# A minibinder against the toxin RelE

The target was the bacterial addiction module toxin RelE.

Target sequence: MMSFKLFDYRAPSGQNDFKAWTKTLQPAQRSKLNAKLDMLKMLGDALLPQVLTGTDTAGIYKLRVKGNVQLRPMLCSGPINVDREFTLLLGAVEVGGTLKPKNAAAIAAGRKDEVRSDPDKRRIDHERVS

Starting binder sequence: MSPQLYRDQMTYQRAIPRWIAALERALERNKGLGKEDENADTRGTIRLLRRLLAESIEFVARETA

The two are predicted to dock like this:
């Protein structure tokens, strides 16, 4: 299996918070994020542990994007098809070894559970911001 | 090997060198600019990609021998 489908979490309001977060990034940082997402889409778990890294919360991973600001998008495999899908759950940053928001992995875990329970309403195909 | 699996590997072998080349250009642009942490991450990413490329090439060679 080579290619993975990417999804974004969709809030109860219908909002794509990951897309909105991505729009706040400076163009150079957003370009680096998109490059790592392209790698994730093609290479998936092969990016462990360098580009894709676990968190203290089981089943929640972070993508490592270095630059002026250390971006740490939170994501999971699946959760519907863990072999073919990743879901982008939350945009986060790392400052001084600490995630901002501090509870980013816990928020992501809750969002993973929402997607598992109602994928038709709680996720959307990944919406790239160029 | 299945035709789908072979096509997947050929796609890897096309894409990975392009990513490596872009990352090497980023290292060149950063020369002398004091971006040591970013450059170390970029070099680590290049090393990972080179390993994955070699594994794909070896896998195809073994499966089509």
């Amino acid at each position: 299996m080579m290619s993975f489908k990417l999804f974004d979490y969709r809030a109860p309001s219908g909002q794509n918070d990951f897309k909105a977060w991505t729009k706040t990034l400076q163009p150079a940082q957003r370009s680096k994020l998109n490059a790592k997402l392209d790698m994730l889409k093609m290479l998936g778990d092969a990016l462990l542990p360098q580009v894709l890294t676990g968190t203290d919360t089981a089943g929640i991973y972070k993508l490592r994007v270095k630059g002026n600001v250390q971006l740490r998008p939170m994501l999971c495999s699946g959760p519907i098809n863990v072999d073919r899908e990743f879901t982008l759950l939350l945009g986060a940053v790392e400052v001084g070894g600490t995630l901002k928001p501090k509870n980013a992995a816990a928020i992501a875990a809750g969002r993973k559970d929402e997607v598992r329970s109602d994928p038709d309403k709680r996720r959307i195909d990944h919406e790239r911001v160029s | 090997m299945s035709p789908q699996l072979y096509r997947d590997q050929m796609t890897y072998q096309r894409a990975i060198p392009r990513w490596i080349a872009a990352l090497e250009r980023a290292l060149e642009r950063n020369k002398g600019l004091g971006k040591e942490d970013e450059n170390a991450d970029t070099r680590g990413t290049i090393r990972l990609l080179r390993r994955l490329l070699a594994e794909s090439i070896e896998f195809v060679a073994r499966e089509t021998a």

All structures and outcomes described here were computed from predicted models of the binding interface, not measured.

## The hydrophobic patch around RelE M42 and L43

The first candidate carried L52Q, and the predicted verdict was strongly destabilizing for binding. L52, on binder helix 2, had rested against RelE A46, and with glutamine there the binder could not be placed reliably. A polar amide probably made a poor partner for alanine's methyl group. Leucine was retained.

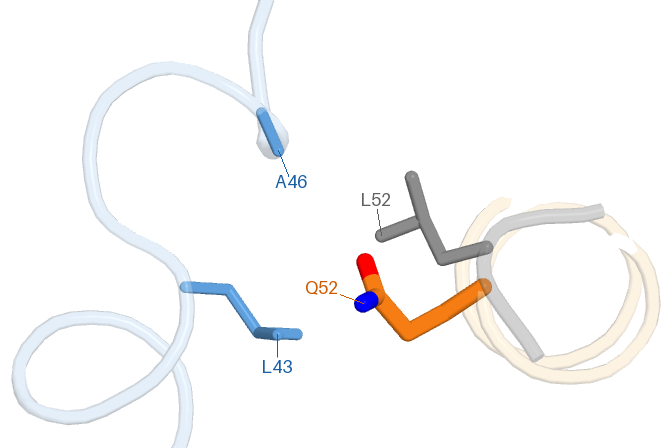
L52Q overlaid on the earlier pose, with the old side chain in gray, the new one in orange, and RelE L43 and A46 in blue. In every panel, a dashed line is a polar contact in that particular model; the description keeps to bonds found in a majority of the models.

The bottom line on Y12R was improved predicted binding. On helix 1, tyrosine had hydrogen-bonded to the backbone of RelE M1 and leaned on M42. Arginine bonded to the backbone of RelE M42 instead and lay against M42 and L43. Its long aliphatic stem and hydrogen-donating tip plausibly suited this patch, and the candidate became the best design so far.

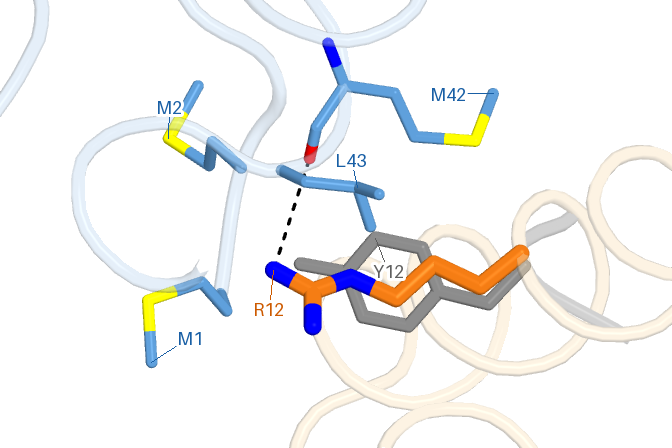
Y12R beside RelE M1, M2, M42 and L43.

With D8E, the modelled complex seemed about as tightly bound as the best design so far. The helix 1 aspartate had only grazed RelE M1, M2 and S3, whereas the longer glutamate settled against M2. The added reach brought no evident benefit, and D8 stayed.

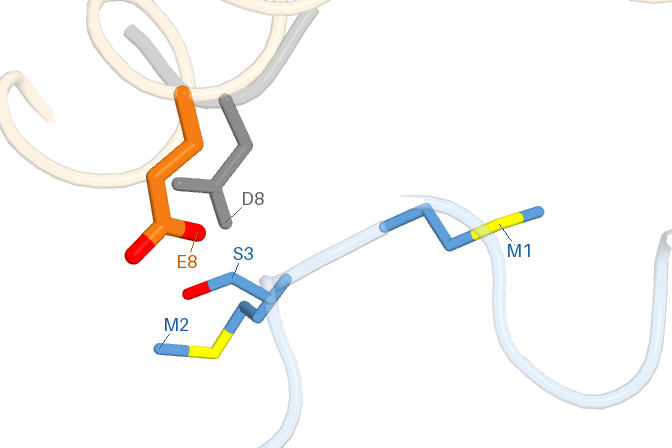
D8E beside RelE M1, M2 and S3.

Carrying W19F, the binder was predicted to attach far less firmly. W19, on helix 1, had covered RelE D38, M39, M42 and L43, and the mutant had no dependable binding mode. The smaller ring may have supplied too little contact to anchor this version of the binder. The candidate was set aside.

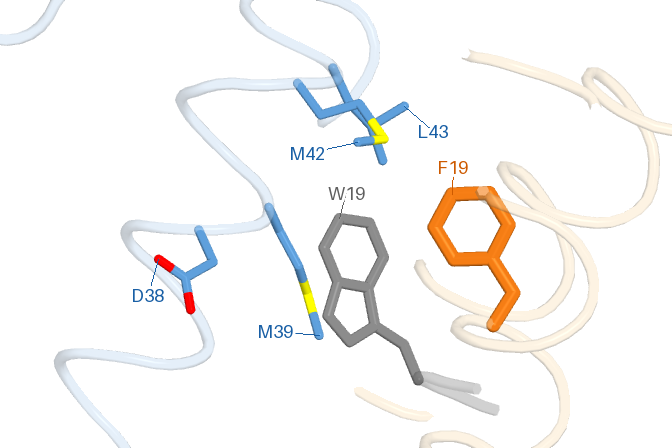
W19F overlaid on the earlier pose, with RelE D38, M39, M42 and L43.

For W19F+A21E+A61I versus the best design so far, predicted binding heavily favored the existing design. Neither A21 on helix 1 nor A61 on helix 2 had been in steady contact with RelE. Replacing them did not compensate for the loss of tryptophan, and the binder's placement was again uncertain.

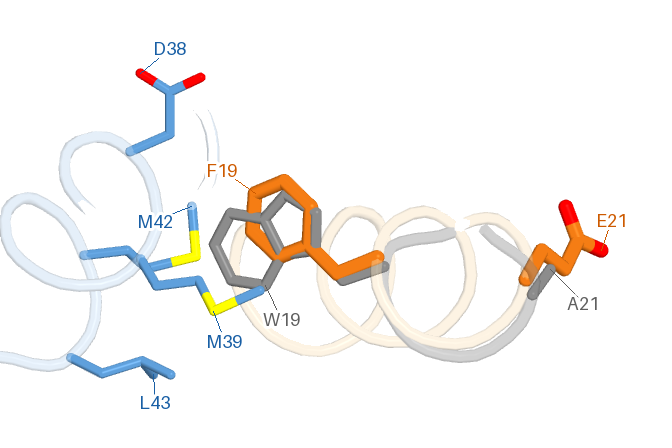
W19F+A21E overlaid on the earlier pose, with RelE D38, M39, M42 and L43.

Next came L5A+L49Y+L52F, which gave a much looser predicted binder and was dropped. L5 on helix 1 had lacked a steady partner. On helix 2, L49 had brushed RelE M39 and L43, while L52 had met RelE L43 and A46. No reliable complex emerged. The aromatic rings may have crowded the patch, although no single mutation could be blamed.

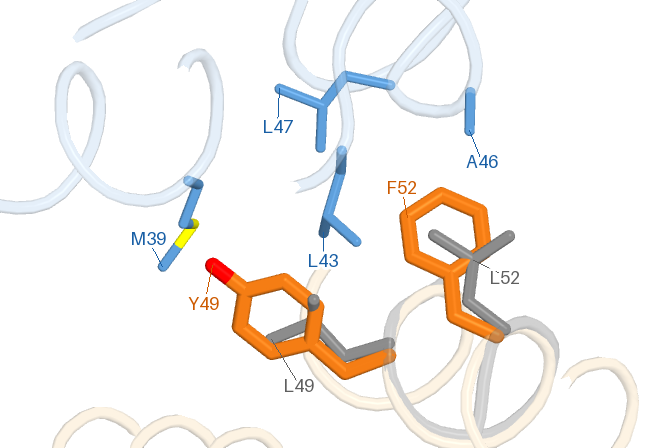
L49Y+L52F overlaid on the earlier pose, with RelE M39, L43, A46 and L47.

## RelE Q50 and the basic side chains

For W19F+G44A, the predicted verdict was stabilizing for binding, and this became the best design so far. F19 kept tryptophan's RelE partners, D38, M39, M42 and L43. On helix 2, alanine pressed against RelE Q50, which glycine had scarcely reached. Binder D8 gained a salt bridge to RelE R84, and binder I16 and L23 engaged RelE L43 and M39 respectively, while binder T11 eased away from RelE M42.

Because W19F alone had fared badly, G44A made the difference in this setting. Its methyl group may have filled a small gap and steadied the helix, since alanine favors helices much more than glycine does. Whether phenylalanine was preferable to tryptophan alongside A44 went untested.

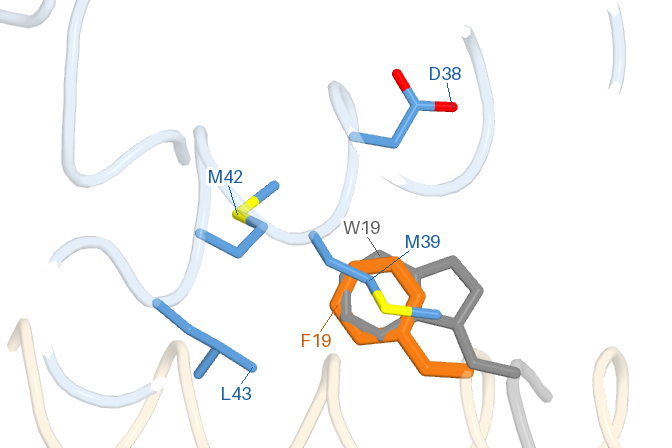
W19F beside RelE D38, M39, M42 and L43.

The bottom line on D8E+E38Q+D41S was far poorer predicted binding, and none of it was kept. Binder D8 had paired with RelE R84, and E38 on helix 2 with RelE K32. Nearby, binder D41 had formed salt bridges with RelE K36 and R64, hydrogen-bonded to Q50 and rested on K66. The mutant found no trustworthy position, plausibly because neutral side chains no longer complemented this positive surface, although D8E may also have contributed.

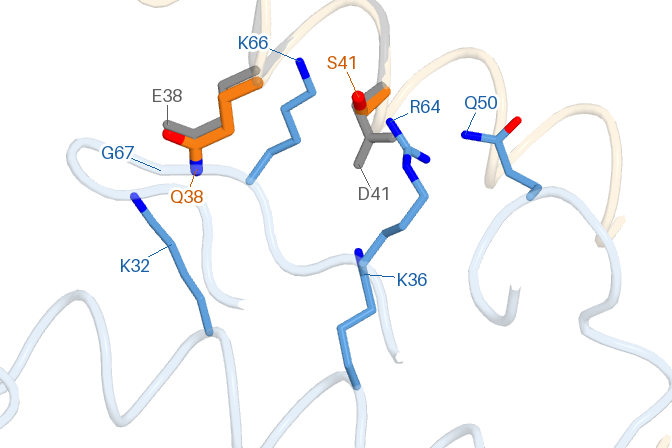
E38Q+D41S overlaid on the earlier pose, with RelE K32, K36, Q50, R64, K66 and G67.

With Q9M+A22G+A26E, all on helix 1, the modelled complex seemed more tightly bound, and all three mutations were carried forward. Positions 9 and 22 had no steady target contact before or after, but E26 formed a new salt bridge with RelE K32. Binder E38 also packed against that lysine, binder K35 no longer held a like charge near it, and binder Q4 met RelE R84. Better charge matching was a likely explanation, though A26E was never tested alone.

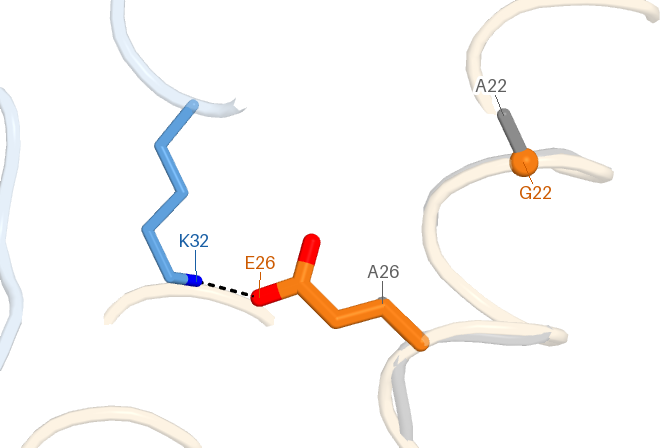
A22G+A26E, shown with RelE K32.

## Helix 1 and the surface from RelE M1 to K32

Carrying T11L, the binder was expected to attach with about equal firmness. Threonine had skimmed RelE M42, and leucine made fuller contact with M1 and M42. Binder D8 gained a hydrogen bond to RelE S3 and binder L52 reached RelE L43, but binder E38 lost its packing on RelE K32. Gains and losses may have cancelled, and T11 remained.

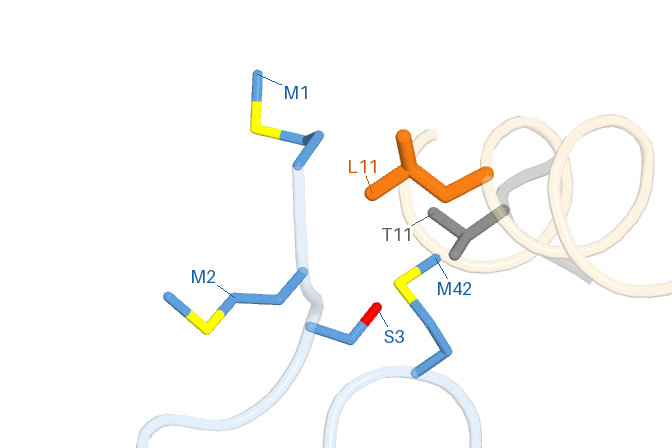
T11L beside RelE M1, M2, S3 and M42.

Between F19Y+E26H and the best design so far, the latter held a large advantage in predicted binding. F19 had sat on RelE D38, M39, M42 and L43, and binder E26 had paired with RelE K32. The mutant's position was unresolved. A hydroxyl group on a mostly nonpolar surface, the missing negative charge, or both could have been responsible.

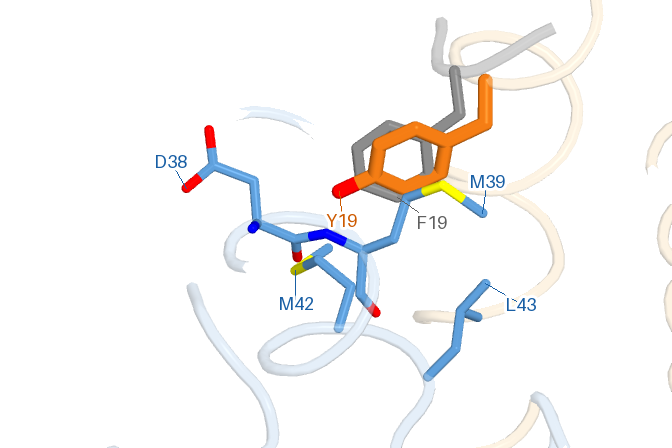
F19Y beside RelE D38, M39, M42 and L43.

When R14K was evaluated, the result was a binder predicted to be about as tight as the best design so far. Arginine had only brushed RelE M1, and lysine had no lasting contact, suggesting a peripheral position. Binder L48 lost its packing against RelE Q50 without evident cost. R14 was kept.

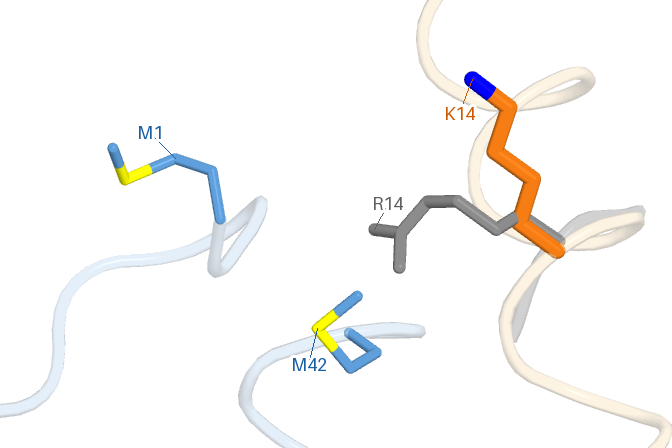
R14K, shown with RelE M1 and M42.

The computed verdict on R12E+E38K was strongly destabilizing for binding, and the pair was discarded. By this stage R12 only grazed RelE L43 and A46, whereas binder E38 lay against RelE K32 and G67 and formed a salt bridge with K32. No convincing complex remained. Repulsion between the new lysine and RelE K32 was a plausible cause, but the two charge reversals were not separated.

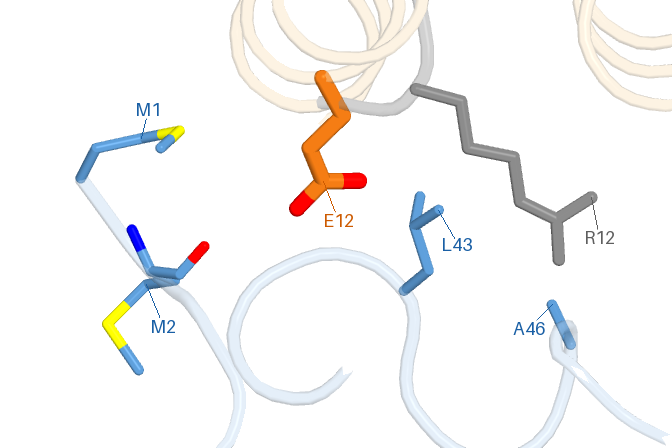
R12E overlaid on the earlier pose, with RelE M1, M2, L43 and A46.

## The packing surface from RelE M39 to V51

The bottom line on L23I+D37Y+A44M was much poorer predicted binding, so the design stayed unchanged. I23 still met RelE M39, and Y37 on helix 2, like the aspartate before it, hardly reached RelE K66. Binder M44, however, made less contact with RelE Q50 than alanine had. Binder D41 lost its bonds to RelE Q50 and R64, and binder L48 also came off Q50. Methionine may have been too bulky to let the helix sit close.

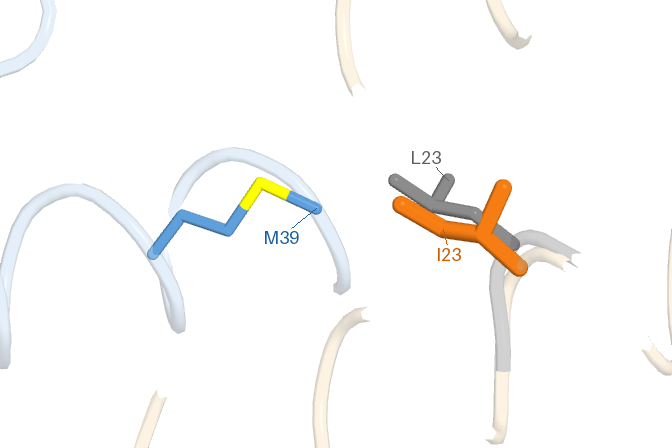
L23I beside RelE M39.

With T11S+L23V+L52V, the modelled complex seemed more loosely bound, and the mutations were not adopted. S11 remained marginal and V52 still met RelE A46, but binder V23 scarcely reached RelE M39, on which leucine had rested. Binder L48 gained contact with RelE V51, while binder E38 lost its packing on RelE K32. The shorter reach at position 23 probably contributed to the decline.

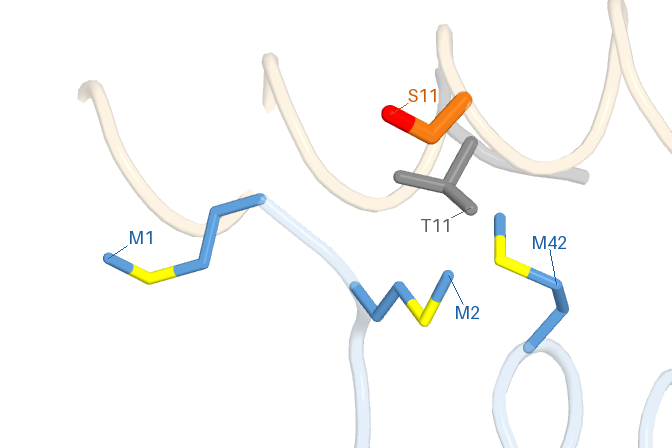
T11S beside RelE M1, M2 and M42.

Carrying I16V+E26K+L52V, the binder was predicted to attach less firmly and was passed over. The valines preserved the contacts with RelE L43 and A46. Lysine at binder position 26 forfeited the salt bridge to RelE K32, and binder E38 no longer packed there. The charge reversal was the clearest suspect, although the smaller hydrophobic side chains could have shared the cost.

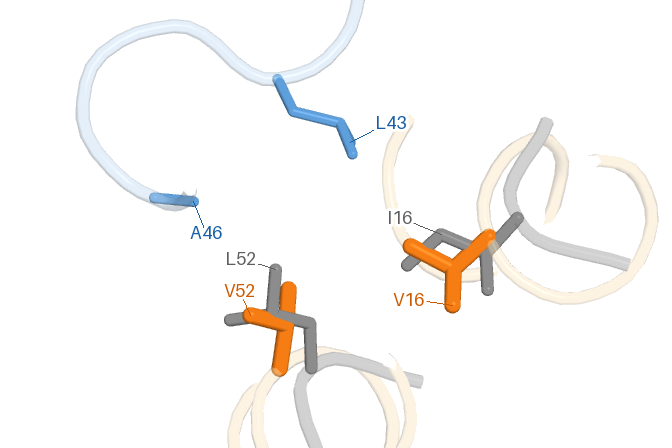
I16V+L52V beside RelE L43 and A46.

For E26D+A44G versus the best design so far, predicted binding favored the existing design. Aspartate kept the charge but lost the bridge to RelE K32, presumably for lack of length, and glycine made only glancing contact with RelE Q50. Binder D41 lost its bonds to RelE Q50 and R64, and binder T45 parted from RelE V51. The same D41 bonds had vanished in the candidate containing A44M, suggesting that alanine's size helped to seat helix 2.

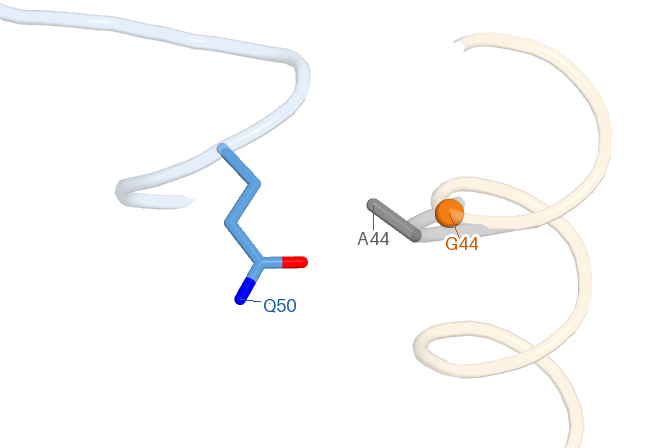
A44G beside RelE Q50.

Evaluation of L48M gave a binder predicted to be about as tight as the best design so far. Methionine on helix 2 kept leucine's contacts with RelE L47 and Q50 and added V51, while binder T45 lost its own contact with that valine. One contact apparently substituted for another, and L48 stayed.

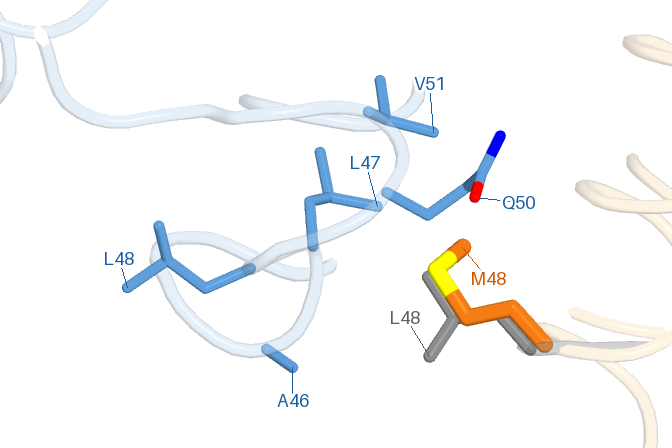
L48M beside RelE A46, L47, L48, Q50 and V51.

## The interface as a whole

The best design overall carried Q9M+Y12R+W19F+A22G+A26E+G44A. Its predicted binding was far better than that of the starting design, and its interface was modelled with confidence.

Final binder sequence: MSPQLYRDMMTRQRAIPRFIAGLERELERNKGLGKEDENADTRATIRLLRRLLAESIEFVARETA

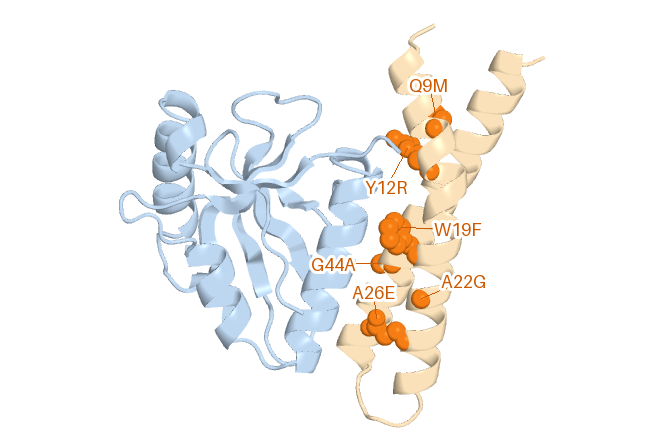
The final complex, with RelE in pale blue, the binder in pale orange and the side chains that differ from the start as orange spheres.

The predictions favored a nonpolar binder face over RelE M39, M42, L43, A46 and L47. Binder helix 1 supplied A15, I16, an aromatic ring at 19 and the long aliphatic L23, while helix 2 supplied T45, leucine or methionine at 48, and L52. Phenylalanine at 19 was favored only in designs that also had alanine at 44, facing RelE Q50.

Around that face, the models favored acidic binder residues opposite RelE's basic ones: E26 and E38 toward K32, D41 toward K36 and R64, and D8 toward R84. Arginine was preferred to tyrosine at binder position 12, although its contacts later faded, and positions 11 and 14 tolerated the single mutations tried.

The predictions argued directly against glutamine at binder position 52. On the less certain evidence of combined mutations, they also argued against neutralizing or reversing the acidic contacts, shortening the side chains at 23 or 26, placing tyrosine at 19 or aromatic rings at 49 and 52, and replacing A44 with either glycine or bulky methionine.